# Substitutions in a nanobody directed at an FHA domain

The target was an FHA domain-containing protein from Geodermatophilaceae.

Target sequence: MDQLTGVLVRGRRPPLGLVVLDTGSTFVLDDDYLLGRDPENDPEVREGRLRPLRLDDNSGTMSRAHLEIRLQGWDVAVVDRGSANGTYVAAPGQQGWSAVVPQQPFVLGAGTQVGIGRRTFTFESPHGRL

Starting nanobody sequence: QVQLVESGGGVVQAGGSLRLSCAASGSIGRILTMAWYRQAPGNVRRLVAAINAAYGYPNYEDSVRGRFTISRDNAENTVSLQMNSLKPEDTAIYYCNVLLLRGSTFELGDSWGQGTQVTVSS

All structures and outcomes described here were computed predictions, not experimental measurements.

## CDR1 and CDR2 around target Y88 and W97

The first trial introduced R30H (numbering is sequential along each chain) into the starting design, which served as the initial reference, or best design so far. R30 in CDR1 had hydrogen-bonded to the backbone of target W97. The substitution was predicted to be deleterious and was dropped. The variant could not be placed reliably, perhaps because histidine lacked the reach of arginine.

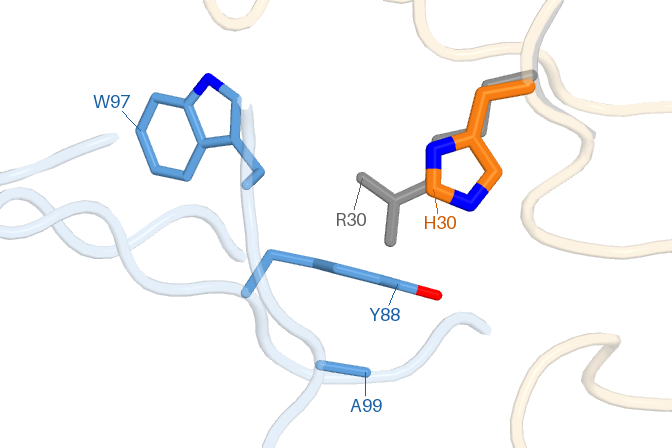
R30H beside target Y88, W97 and A99, with the old side chain gray, the new one orange and target residues blue. Throughout, dashed lines are the polar contacts of just the one model drawn; the text goes by what most predictions agree on, which may be fewer bonds.

In CDR2, N52H replaced an asparagine that hydrogen-bonded to target Y88. It was predicted to strengthen binding greatly, and the variant became the reference. Histidine hydrogen-bonded to the backbones of target S83, A84 and G86 and rested against N85. Closer engagement of this loop apparently outweighed the loss of contacts between binder Y55 and target P102, and between binder L108 and target G117.

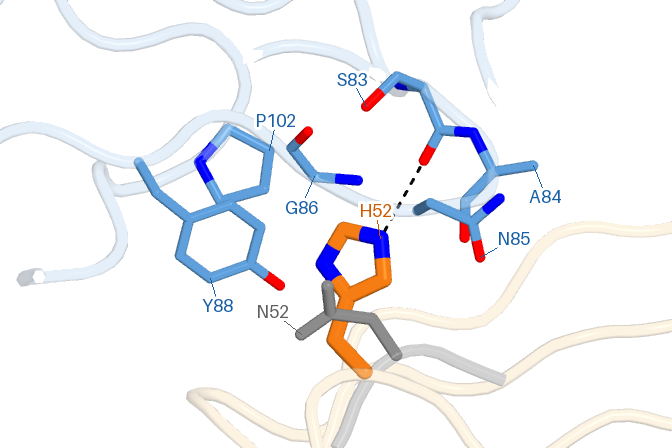
N52H with target S83, A84, N85, G86 and Y88.

L32Y altered a CDR1 leucine that lay against target Y88. The prediction was strongly deleterious, and leucine stayed. No dependable binding geometry emerged, suggesting that the space beside Y88 could not accommodate a larger, rigid ring.

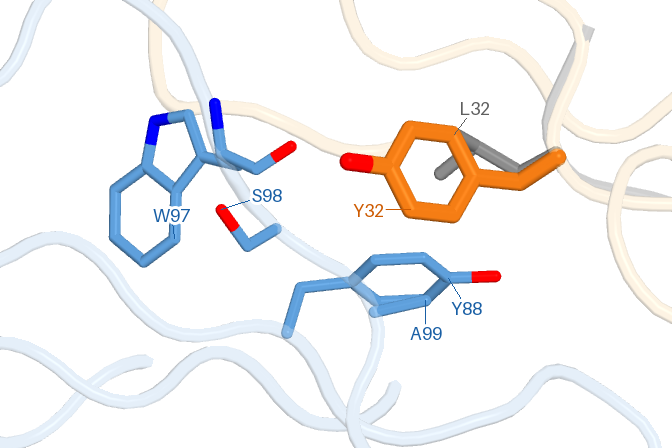
L32Y overlaid on the earlier design's pose, near target Y88, W97, S98 and A99.

## CDR3 along target W97 and R118

Binder S104, whose backbone hydrogen-bonded to target W97, was the site of S104Q. Binding was predicted to weaken sharply, so the reference stood. Glutamine kept the backbone bond and added another hydrogen bond to W97, while binder L99 lost contact with target T61. The extra bond may have come at the cost of CDR3 packing elsewhere.

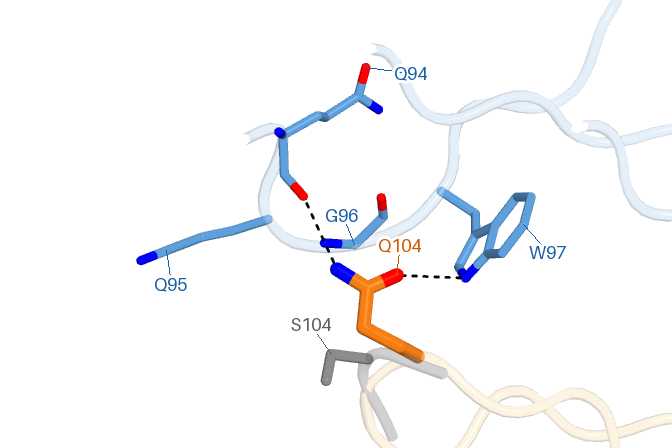
S104Q with target Q94, Q95, G96 and W97.

S104G removed the side chain of the same serine. This too was predicted to be strongly deleterious and was discarded. The modelled complex was uncertain. Although glycine can form the same backbone bond, its flexibility may have loosened the loop.

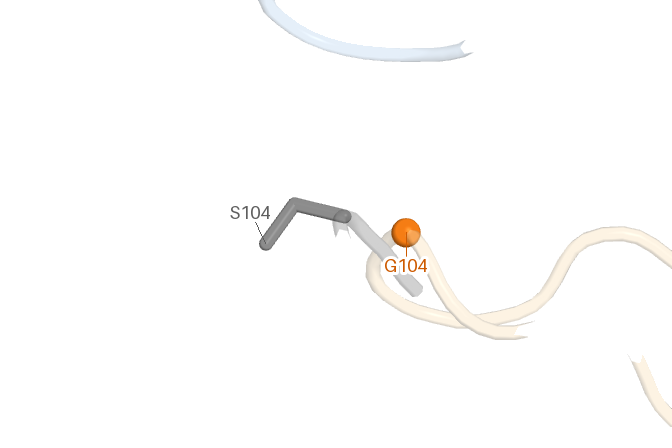
S104G superimposed on the earlier design's pose.

The next trial, L108G, concerned a leucine that both touched target R118 and hydrogen-bonded to it through the binder backbone. A large predicted loss of binding left the reference unchanged. The variant had no well-defined placement, plausibly because glycine removed the nonpolar surface against the arginine and freed the backbone.

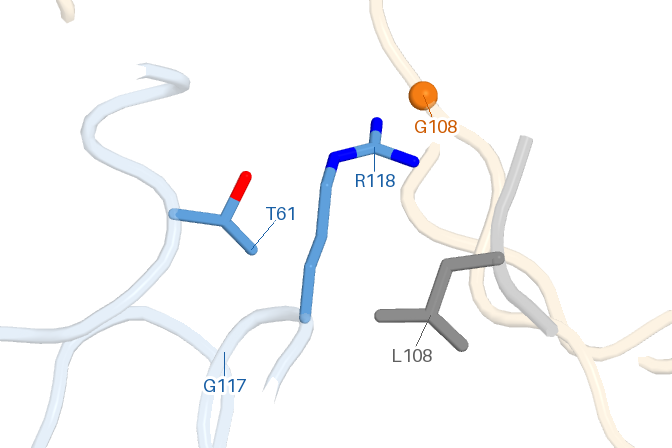
L108G overlaid on the earlier design's pose, beside target T61, G117 and R118.

R102L exchanged a CDR3 arginine that made no persistent contact with the target. It was predicted to be beneficial and joined N52H in the reference. Leucine made no lasting contact either, so the contacts did not explain the gain, although an effect on loop conformation or charge was possible.

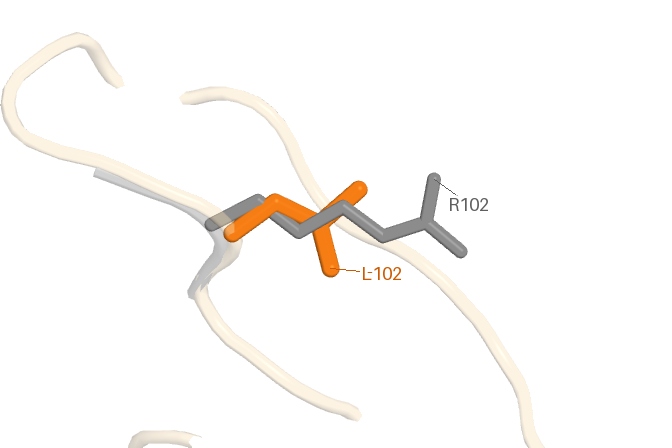
R102L in CDR3 of the binder.

## CDR2 against the target loops at G82–G86 and A99–Q103

H52L replaced the histidine that touched target N85 and hydrogen-bonded to the surrounding backbone. The substitution was predicted to be neutral, and histidine was retained. Leucine lay against target N85 and G86 without those hydrogen bonds. The earlier gain at this position therefore probably owed more to filling space beside N85, which both residues did, than to polar bonding.

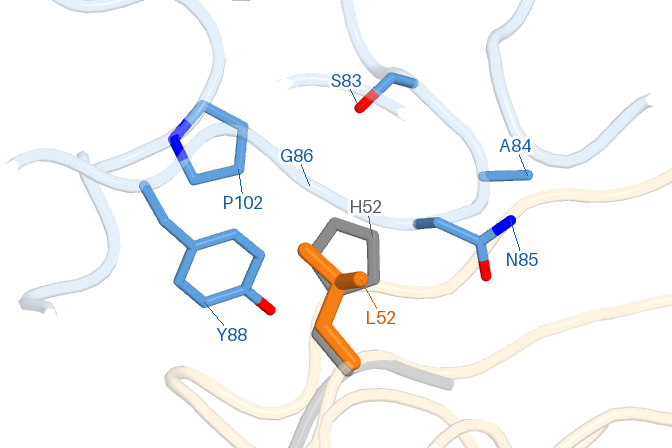
H52L with target S83, A84, N85, G86 and Y88.

N59Y changed a residue that, in the reference, contacted target A84 and hydrogen-bonded to the backbone of G82. Binding was predicted to strengthen, and the substitution was carried forward. Tyrosine kept only the A84 contact. Its broad ring may have covered the alanine well enough to more than repay the lost bond.

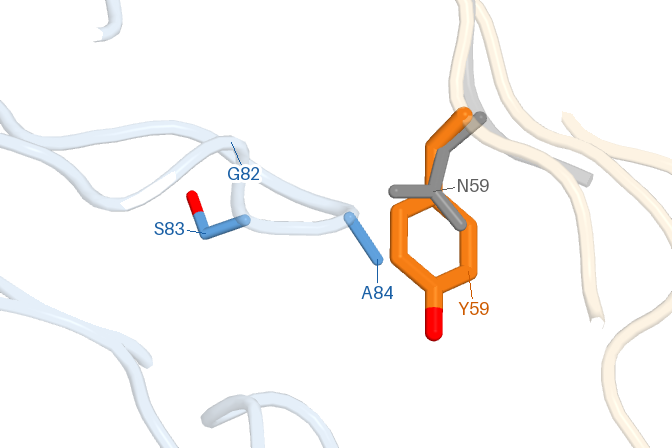
N59Y beside target G82, S83 and A84.

Before the substitution Y57R, the binder's tyrosine rested on target G82 and P102 and hydrogen-bonded to Q103. Arginine was predicted to be highly deleterious and was not adopted. Only the P102 contact survived, suggesting that a flexible, charged chain could not replace a flat ring bearing a fixed hydroxyl.

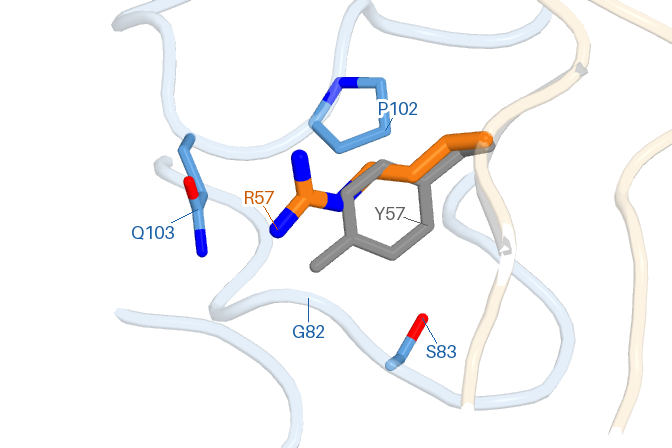
Y57R with target G82, S83, P102 and Q103.

Y55W enlarged an aromatic residue that lay along target A99, V100 and V101 and hydrogen-bonded to the A99 backbone. Predicted binding was essentially unchanged, so tyrosine remained. Tryptophan touched both valines and bonded to the V100 backbone instead. Either ring seemed able to pair nonpolar contact with a backbone hydrogen bond.

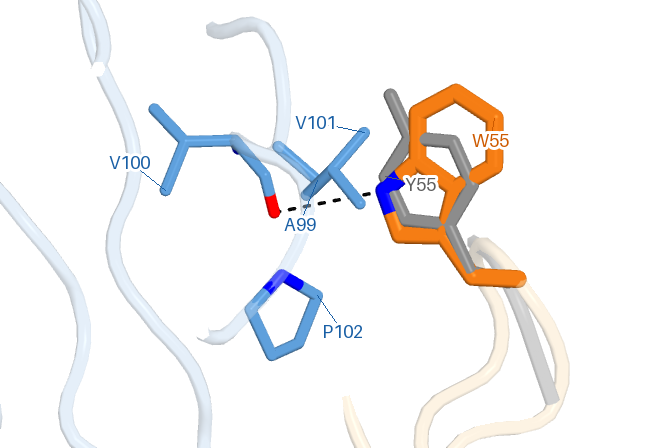
Y55W along target A99, V100, V101 and P102.

## CDR1 at target N85 and CDR3 at target W97

T33E placed an acidic residue where the binder's threonine had touched and hydrogen-bonded to target N85. It was predicted to weaken binding severely and was set aside. No trustworthy arrangement of the complex was obtained, possibly because glutamate was too long for the site and its charge costly to bury.

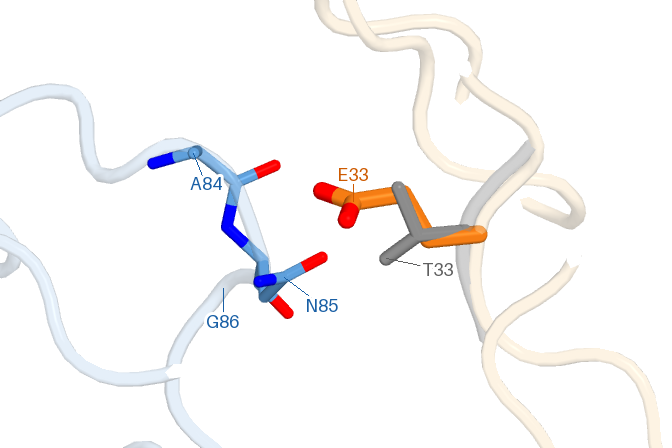
T33E laid onto the earlier design's pose, near target A84, N85 and G86.

In CDR3, F106I replaced a phenylalanine nestled among target Y88, W97, G115 and T120. The predicted effect was strongly deleterious, and phenylalanine was kept. The variant's position on the target was unresolved. Isoleucine, though hydrophobic, probably could not span this partly aromatic surface as a flat ring did.

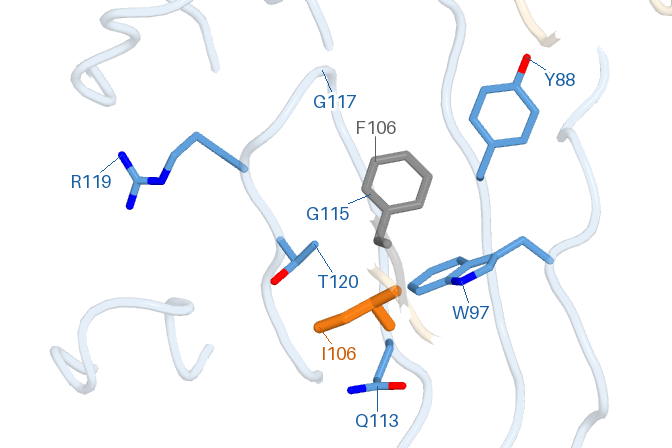
F106I among target residues including Y88, W97, G115 and T120.

S104K returned to the serine whose backbone bonded to target W97. Lysine was predicted to be neutral and was not carried forward. It preserved that bond and added one to target Q95, which may have been too exposed to contribute much. Its tolerance argued against size alone as the explanation for S104Q, although the two trials used different references.

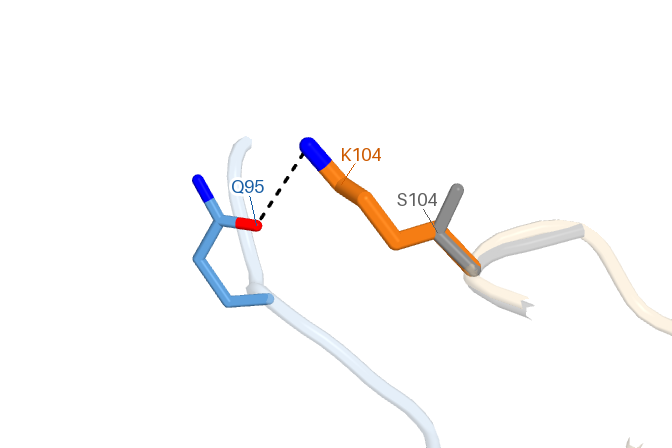
S104K beside target Q95.

T33Q put an uncharged amide in place of the threonine bonded to target N85. Much weaker binding was predicted, and the reference was unchanged. The complex again could not be modelled with confidence, which suggested that charge alone had not accounted for the glutamate result.

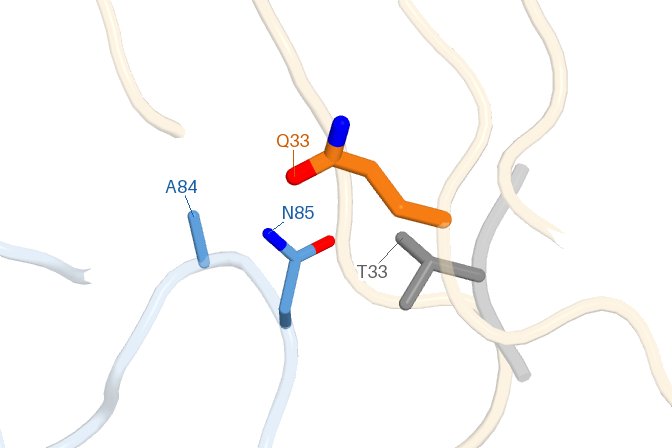
T33Q with target A84 and N85.

T33L exchanged the same threonine, beside target N85, for a nonpolar residue. It was likewise predicted to be strongly deleterious and was rejected. No reliable binding mode was found. Glutamate, glutamine and leucine are all longer than threonine and all lack its hydroxyl, so crowding and loss of the hydrogen bond were both plausible causes.

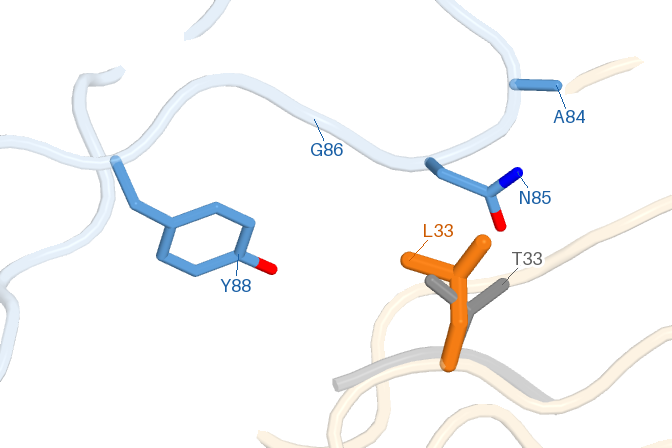
T33L overlaid on the earlier design's pose, with target A84, N85, G86 and Y88.

## The interface as a whole

The best design carried N52H, R102L and N59Y. Its interface was modelled confidently, and it was predicted to bind far more strongly than the starting nanobody.

Final sequence: QVQLVESGGGVVQAGGSLRLSCAASGSIGRILTMAWYRQAPGNVRRLVAAIHAAYGYPYYEDSVRGRFTISRDNAENTVSLQMNSLKPEDTAIYYCNVLLLLGSTFELGDSWGQGTQVTVSS

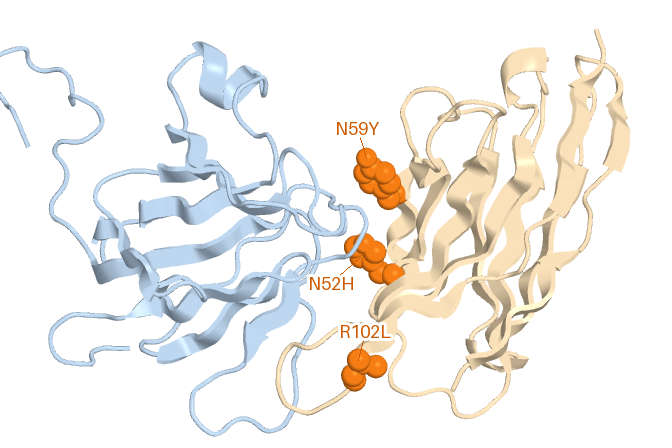
The final complex, with the target pale blue, the binder pale orange and side chains differing from the start as orange spheres.

The predictions favored a close fit to the target's G82–G86 loop, with a small threonine at binder position 33, histidine or leucine at 52, and tyrosine at 57 and 59. Position 55 accepted tyrosine or tryptophan along target A99–V101. Around target Y88 and W97, the preferred binder residues were a long arginine at 30, leucine at 32 and an aromatic phenylalanine at 106, with serine or lysine at 104. Leucine was favored at 108, against target R118, and at 102, without a stable contact. Binder L99 and L101, and the salt bridge from binder D110 to target R118, also belonged to the interface but were not varied.

The predictions disfavored longer side chains at 33, tyrosine at 32, histidine at 30, loss of the rings at 57 and 106, glutamine at 104, and glycine at 104 or 108. Overall, they appeared to reward well-fitted packing more consistently than additional hydrogen bonds.